Client: Which surface of the target does this binder cover?

Consultant: The target is an ester cyclase from Halobacteria. The 63-residue minibinder lies across its strands and reaches the neighbouring loops and a helix near its C-terminus. All structures and outcomes here come from computed predictions of the interface, not from measurements of affinity.

Client: Here is the target sequence: MATETTEENKQRVLREFEEAWNGSDLSALDDLYAADVRIATVRTGSDDTLVSRDDLKELYSEWDDAFPDATTELHAVVAEDDAVMVWWSIHGTHEGTFRGIEPTGNHIDVEGFSYRRFDDDRIVESKDAASMAALFEQLGVELPV

And the starting binder: SMTKEEFIRESMKNLSSEEALEKIVYYLAEHGDVVELSGGKLPYPNKEGEFELLTQEEFFALQ

In silico complex, binder last:
């Protein structure tokens, strides 16, 4: 059931994408995330990792440094109870070192998925998955079989 | 048989957000996609049809 709180959480996640991801304004995370955030693998049964909000900004900035013109397109957004999920694509140009790969100047188009769980009005759990096969191929990296 | 887009949309429509994410990640991995998760781990199918989580270094060391 979509409650007023569920709709507010959806709008908070949409604001994350508009301001932080598309607008490169990392201060937006200060209003959206708890001070400590659980990042977890998609696979259940593994221990979750608790990171600070500053650690998340560092993770975010790795992509922004490598693809400074990056923009994110949203394909679908769903929300229920205290959780929100987004299906997105990121487009940009490879202009900085990424994962040891020196800039190629190539265009990227990479899709991914984000999950955010709220406690009150703050994100307390964050999961992200990116489809890296396309990214590695776009950067000219040969994938193992 | 569903396209990838249809599978993703149906999963997001019919499941909770957490269930949909897990199902989509497994689907992509089974169909040859390299999916990187928060924390930089890459799920890779093993011989038994299960998934191992690999570091980037381990992933590129595969033959």
């Amino acid at each position: 059931m979509a409650t007023e709180t569920t709709e507010e959480n959806k709008q908070r996640v949409l604001r994350e994408f508009e301001e932080a991801w598309n607008g490169s304004d990392l201060s937006a995370l200060d209003d959206l995330y708890a001070a400590d955030v659980r990042i977890a693998t998609v696979r259940t049964g593994s221990d979750d990792t608790l990171v600070s909000r500053d650690d998340l900004k560092e993770l975010y900035s790795e992509w922004d440094d490598a693809f400074p013109d990056a923009t994110t397109e949203l394909h679908a957004v769903v929300a229920e109870d205290d959780a929100v999920m987004v299906w997105w694509s990121i487009h940009g140009t490879h202009e900085g070192t990424f994962r040891g790969i020196e800039p190629t100047g190539n265009h990227i188009d990479v899709e991914g998925f984000s999950y955010r769980r709220f406690d009150d009005d703050r994100i307390v759990e964050s999961k992200d998955a990116a489809s890296m096969a396309a990214l590695f191929e776009q950067l000219g990296v040969e994938l193992p079989v | 048989s569903m396209t990838k887009e249809e599978f993703i949309r149906e999963s997001m429509k019919n499941l909770s957000s957490e269930e949909a994410l897990e199902k989509i990640v497994y689907y992509l991995a089974e169909h040859g996609d390299v999916v990187e998760l928060s924390g930089g781990k890459l799920p890779y199918p093993n011989k038994e049809g299960e998934f191992e989580l690999l570091t980037q270094e381990e992933f590129f060391a595969l033959q």

How are candidates compared?

Consultant: Each mutates the template, meaning the best binder so far, and is judged against it.

Client: What happens with p.Met12Arg and p.Leu21Tyr?

Consultant: Predicted affinity falls. In binder helix 1, Met12 rests against target Ala76, Val78, Met85 and Trp87; arginine keeps only Val78 and adds a salt bridge to Glu80. In helix 2, Tyr21 loses leucine's contacts with target Val42 and Met85 but hydrogen-bonds to the backbone of Asp128 and Ala129. Lost hydrophobic packing may outweigh the polar gains, though neither mutation is isolated.

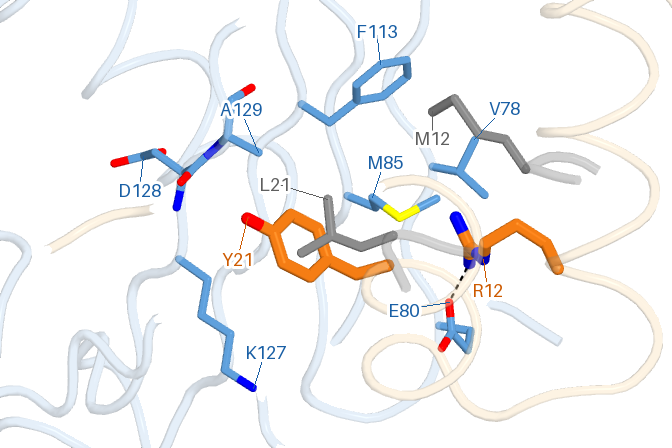
Mutations p.Met12Arg and p.Leu21Tyr, with old side chains gray and new ones orange, near target Val78, Glu80, Met85 and Asp128 in blue. These views use one predicted model apiece and draw its polar contacts as dashes; only those that persist from model to model count as bonds in the text.

Client: And p.Leu21Ser with p.Gly39Ile?

Consultant: This pair lowers predicted affinity. Binder Leu21 contacts target Val42, Met85, Phe113 and Lys127, whereas serine reaches only Met85, probably leaving the site underfilled. The binder's new loop isoleucine meets target Ile39, apparently without compensating.

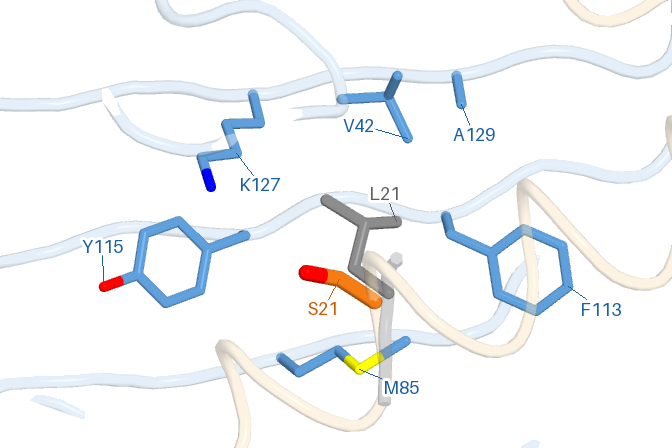
Mutation p.Leu21Ser among target Val42, Met85, Phe113 and Lys127.

Client: What about p.Asp33Pro?

Consultant: Predicted affinity drops. The binder's loop aspartate hydrogen-bonds to target Ser131 and the backbone of Ala133. Proline's side chain cannot do this, and backbone bonds to target Met132 and Ala133 move from binder Val34 to Pro33. The site seems to prefer a side-chain hydrogen-bond acceptor.

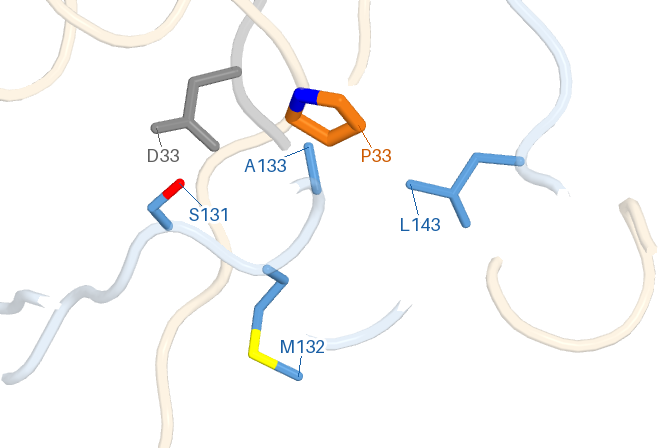
Mutation p.Asp33Pro beside target Ser131, Met132 and Ala133.

Client: How does p.Gln63Arg fare?

Consultant: Predicted affinity is essentially unchanged, so the template stays. The binder's terminal glutamine only grazes target Val145. Arginine lies against Leu143 and Pro144 and hydrogen-bonds to the Leu143 backbone, but contacts from a potentially mobile chain end may be worth little.

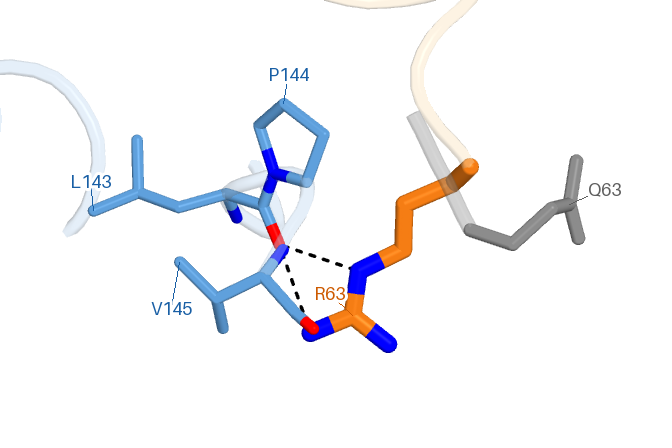
Mutation p.Gln63Arg near target Leu143, Pro144 and Val145.

Client: What do p.Met12Phe and p.Leu53Lys do?

Consultant: Predicted affinity falls sharply. Binder Met12 ordinarily sits against target Met85 and Trp87, and Leu53, in strand 3, against target Thr41. This candidate cannot be placed reliably, so its contacts are unknown. A rigid ring might fit badly, or the new charge might be unwelcome.

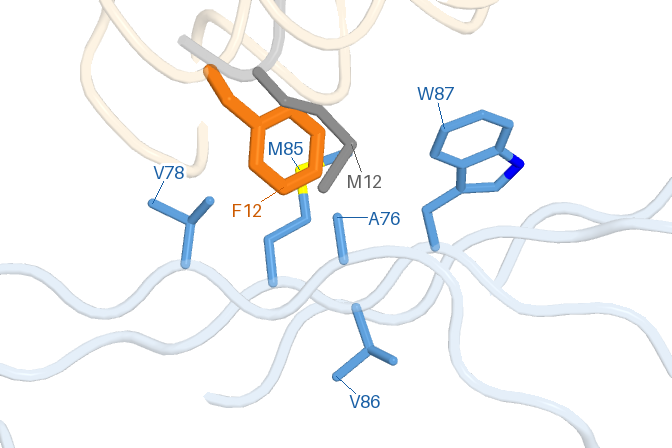
Mutation p.Met12Phe with target Ala76, Val78, Met85 and Trp87.

Client: And p.Gln56Met with p.Gln63Arg?

Consultant: Predicted affinity rises, and both mutations enter the template. In binder helix 3, residue 56 trades contact with target Arg99 for Phe136, an aromatic partner well suited to methionine. Binder Arg63 merely brushes target Pro144. Since that mutation alone is neutral, methionine is the likelier contributor.

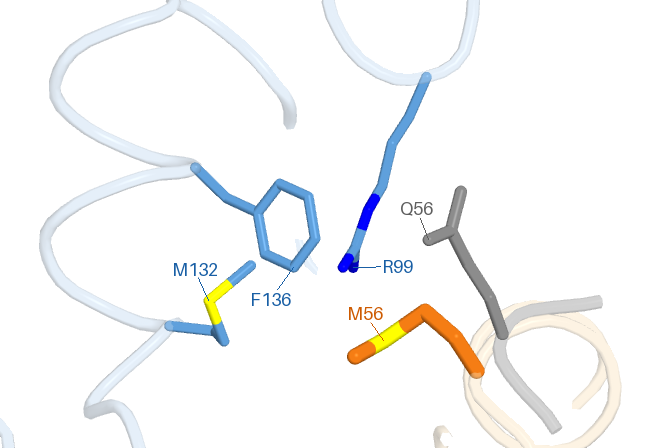
Mutation p.Gln56Met near target Arg99, Met132 and Phe136.

Client: What comes of p.Leu21Phe and p.Pro45Met?

Consultant: They raise predicted affinity, and both are carried forward. Binder Phe21 gives up target Val42, retains Met85, Phe113, Tyr115 and Lys127, and adds Ser114, Asp128 and Ala129. The ring plausibly fills this site better. Binder residue 45, in strand 2, has no lasting target contact before or after, but replacing proline could affect the backbone, so the credit remains unassigned.

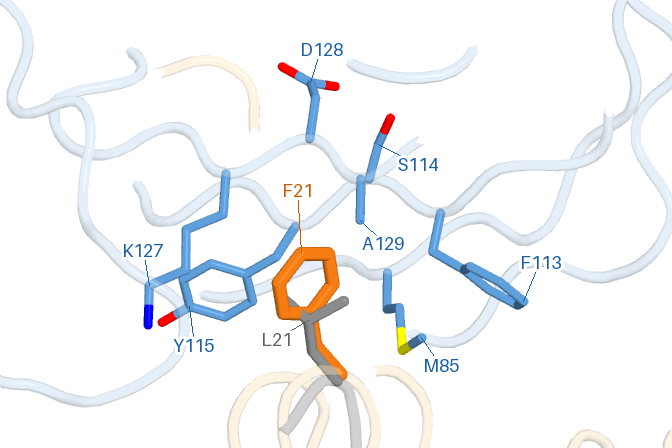
Mutation p.Leu21Phe among target Met85, Phe113, Tyr115 and Ala129.

Client: What about p.Tyr44Phe?

Consultant: There is a large fall in predicted affinity. Tyr44, in binder strand 2, hardly reaches target Val145. Phenylalanine instead meets target Arg99 and Gly100 as the binder shifts, and binder Asp33 loses its bond to the target's Ala133 backbone. The hydroxyl may support the original arrangement, though the contacts do not show how.

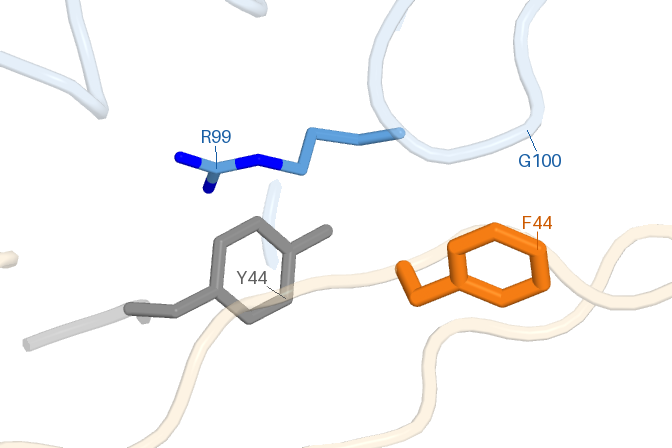
Mutation p.Tyr44Phe near target Arg99 and Gly100, with the old binder laid onto the new pose.

Client: And p.Ile8Val with p.Val25Leu?

Consultant: Predicted affinity drops steeply. In binder helix 1, the shorter Val8 still touches target Trp87 and Phe113. In helix 2, Leu25 loses valine's contact with target Val42 and only skims Ala129. The binder moves, and its Glu18 loses a salt bridge to target Lys127. Either size change could disturb how the helices sit.

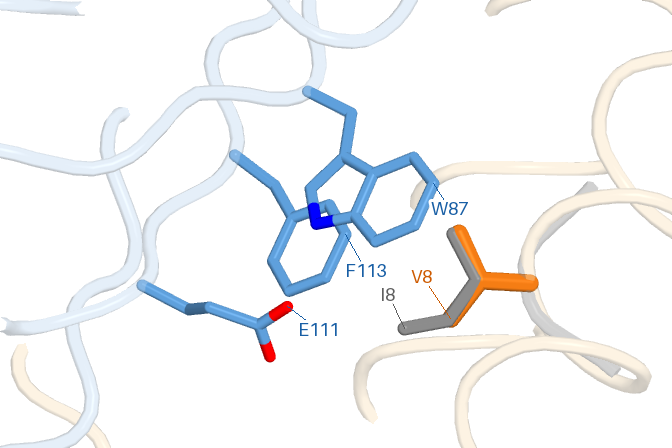
Mutation p.Ile8Val beside target Trp87, Glu111 and Phe113.

Client: How do p.Phe21His and p.Phe59Val fare?

Consultant: They lower predicted affinity greatly. Binder His21 hydrogen-bonds to the target's Phe113 backbone but no longer reaches Asp128 or Ala129. In helix 3, Val59 loses phenylalanine's packing against target Pro144 and Val145. The binder repositions, and its Met56 and Phe60 leave target Phe136. Lost hydrophobic bulk at either site could be responsible.

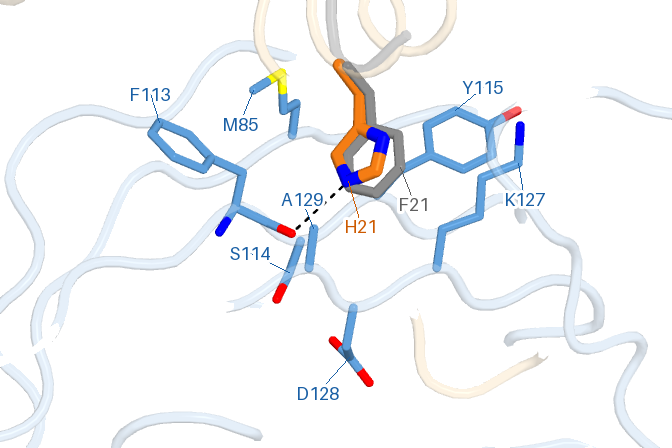
Mutation p.Phe21His among target Met85, Phe113, Asp128 and Ala129.

Client: What about p.Ile8Val with p.Phe21Trp?

Consultant: Predicted affinity falls a long way. Both positions keep their target neighbours, although binder Glu18 loses its salt bridge to target Lys127, so the contacts explain little. Tryptophan may be too bulky, but Val8 appears in another steep fall and is also suspect.

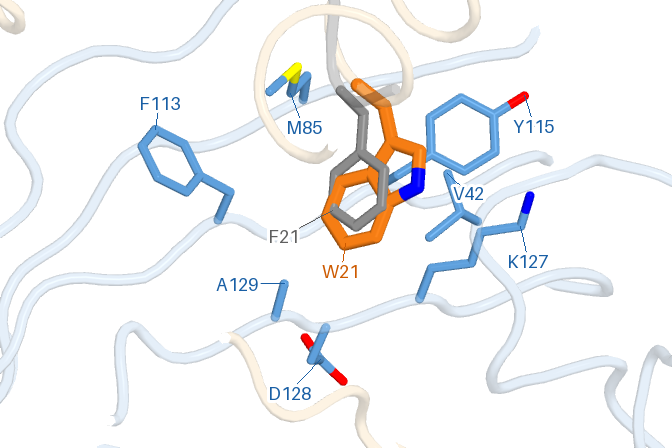
Mutation p.Phe21Trp among target Met85, Phe113, Tyr115 and Lys127.

Client: And p.Tyr26Thr?

Consultant: Predicted affinity declines. Tyr26, in binder helix 2, lies against target Val42 and Arg43 and hydrogen-bonds to the latter. Threonine, probably too short, holds neither. The binder shifts, and its Asp33 loses the hydrogen bonds to target Ser131 and Ala133.

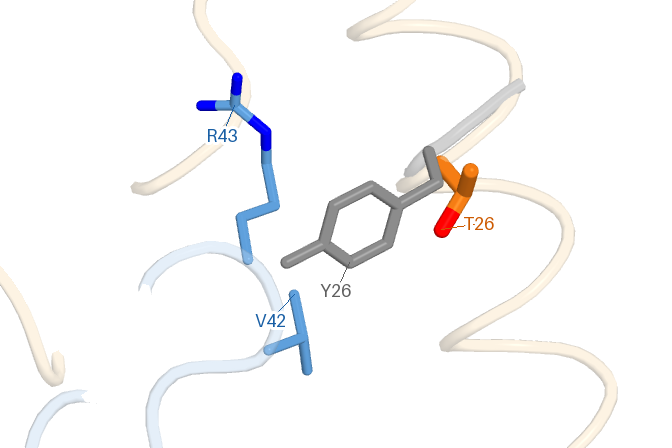
Mutation p.Tyr26Thr beside target Val42 and Arg43.

Client: What does p.Pro43Leu do?

Consultant: Predicted affinity goes up, making this candidate the template. Neither residue, in binder strand 2, touches the target consistently. Elsewhere, binder Ala20, Tyr44 and Met56 gain contacts with target Met85, Val145 and Arg99 respectively, while binder Val34 loses some packing. The benefit looks indirect, perhaps because leucine suits a strand better than proline does.

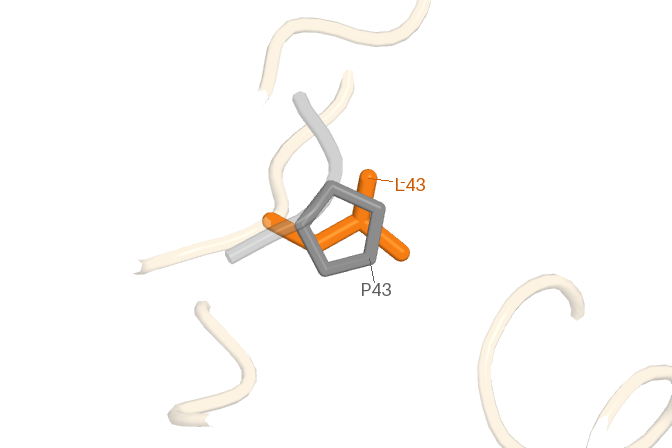
Mutation p.Pro43Leu, with no target residue close enough to be drawn.

Client: How about p.Phe21Tyr?

Consultant: Predicted affinity holds about level, and the template keeps Phe21. Tyrosine preserves the ring's contacts, adds target Val42 and hydrogen-bonds to the backbone of Asp128 and Ala129. Those bonds may just repay the cost of removing its hydroxyl from water. This tolerance casts suspicion on Arg12 in the first candidate, although the template differs.

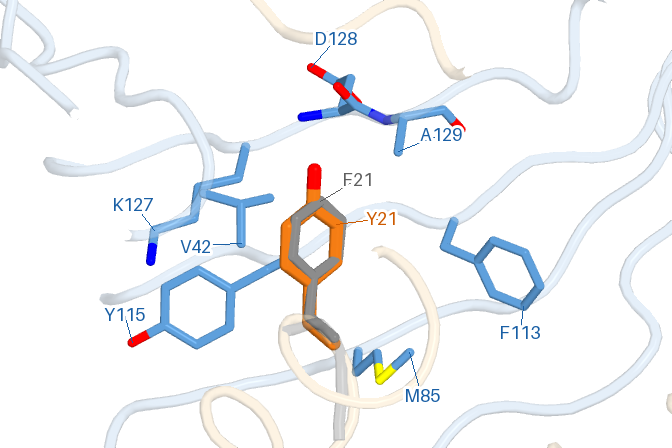
Mutation p.Phe21Tyr among target Val42, Phe113, Asp128 and Ala129.

Client: And p.Glu18Val?

Consultant: Predicted affinity scarcely moves, and the mutation is not kept. Glu18, in binder helix 2, hydrogen-bonds to target Thr44 and pairs with Lys127, but also sits near the negative Glu125. Valine retains only the packing against target Tyr115. Lost attraction and relieved repulsion may cancel.

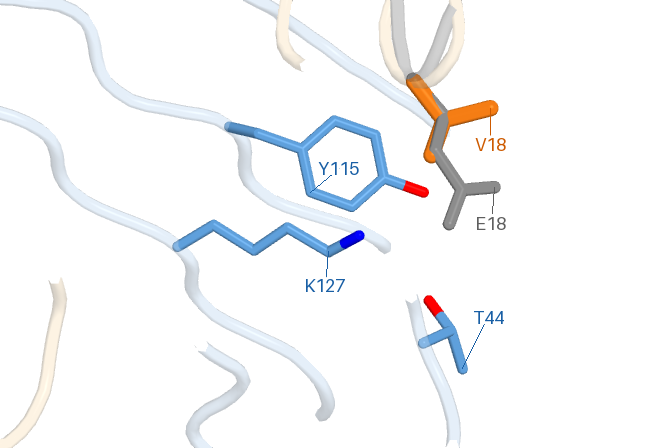
Mutation p.Glu18Val near target Thr44, Tyr115 and Lys127.

Client: What happens with p.Glu36Leu?

Consultant: Predicted affinity stays much the same, and the template is unchanged. In binder strand 1, leucine forfeits glutamate's salt bridge to target Arg99 but keeps the backbone bond with Ala130 and the contact with Met132. Those retained interactions seem to matter more than charge.

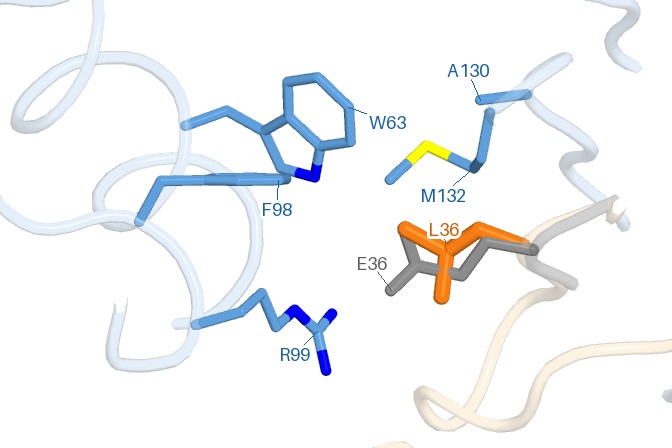
Mutation p.Glu36Leu near target Arg99, Ala130 and Met132.

Client: What about p.Met12Ser?

Consultant: It lowers predicted affinity. Serine loses methionine's contacts with target Ala76 and Trp87 and only grazes Val78 and Met85. As a lone mutation, it supports the inference that this patch favors a long, flexible, nonpolar side chain.

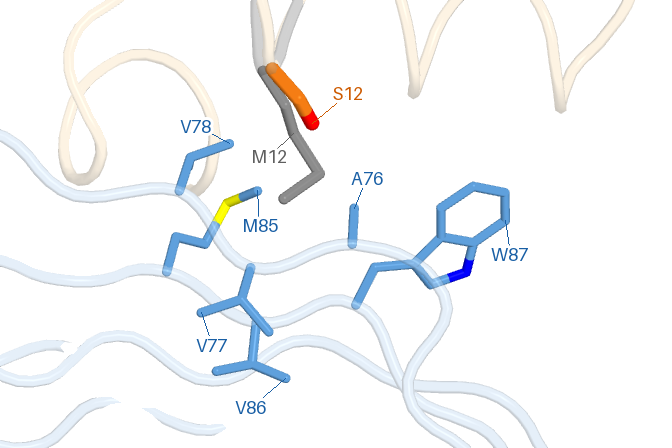
Mutation p.Met12Ser beside target Ala76, Val78, Met85 and Trp87.

Client: And p.Ala20Gln?

Consultant: Predicted affinity plunges. Both residues, in binder helix 2, touch target Met85, but with glutamine the nearby binder Ser17 loses its hydrogen bonds to target Glu80 and its contact with Met85. The larger side chain may push this end of the helix out of place.

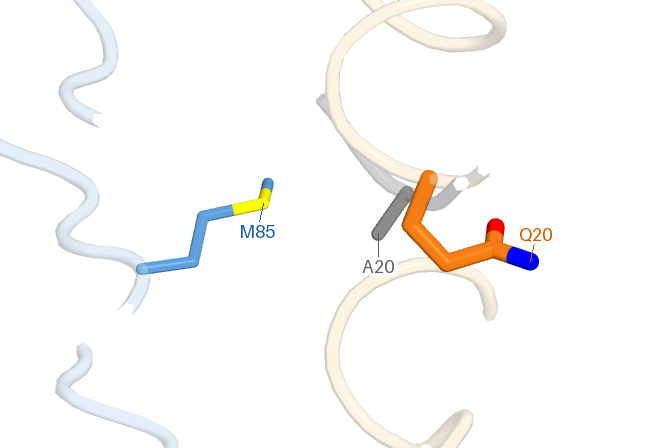
Mutation p.Ala20Gln beside target Met85.

Client: Which design is best overall?

Consultant: The template carrying p.Leu21Phe, p.Pro43Leu, p.Pro45Met, p.Gln56Met and p.Gln63Arg. Its predicted affinity is far above the starting binder's, and its interface is modelled with confidence.

Its sequence is: SMTKEEFIRESMKNLSSEEAFEKIVYYLAEHGDVVELSGGKLLYMNKEGEFELLTMEEFFALR

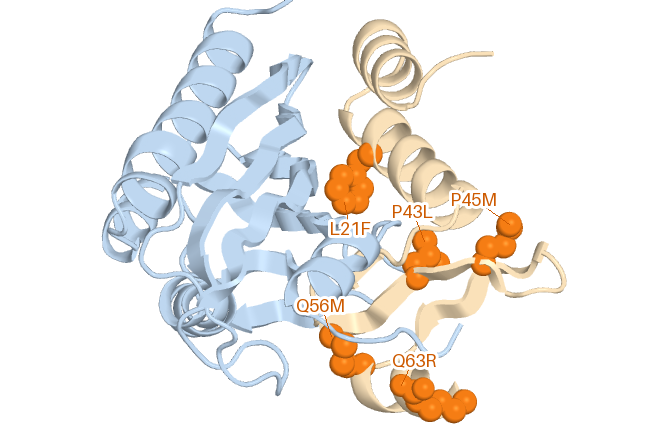
The final complex, with the target pale blue, the binder pale orange and side chains that differ from the start as orange spheres.

Client: So what does this target want from a binder?

Consultant: The predictions favor closely fitted hydrophobic packing over target Met85, Trp87 and Phe113. On the binder, that means methionine at 12, phenylalanine or tyrosine at 21, a small alanine at 20 and probably isoleucine at 8. Binder Met56, Phe59 and Phe60 cover another nonpolar patch around target Phe136 and Pro144, though none is varied alone.

They also favor keeping binder Asp33 for its hydrogen bonds, tyrosines at 26 and 44, and leucine over proline at 43. Binder residues 34, 36 and 38 pair with the target's backbone, while the charges at 18 and 36 appear individually dispensable. The changes to avoid are shrinking 12 or 26, enlarging 20, placing proline at 33 and removing the hydroxyl at 44. An extra hydrogen bond or salt bridge does not reliably raise predicted affinity.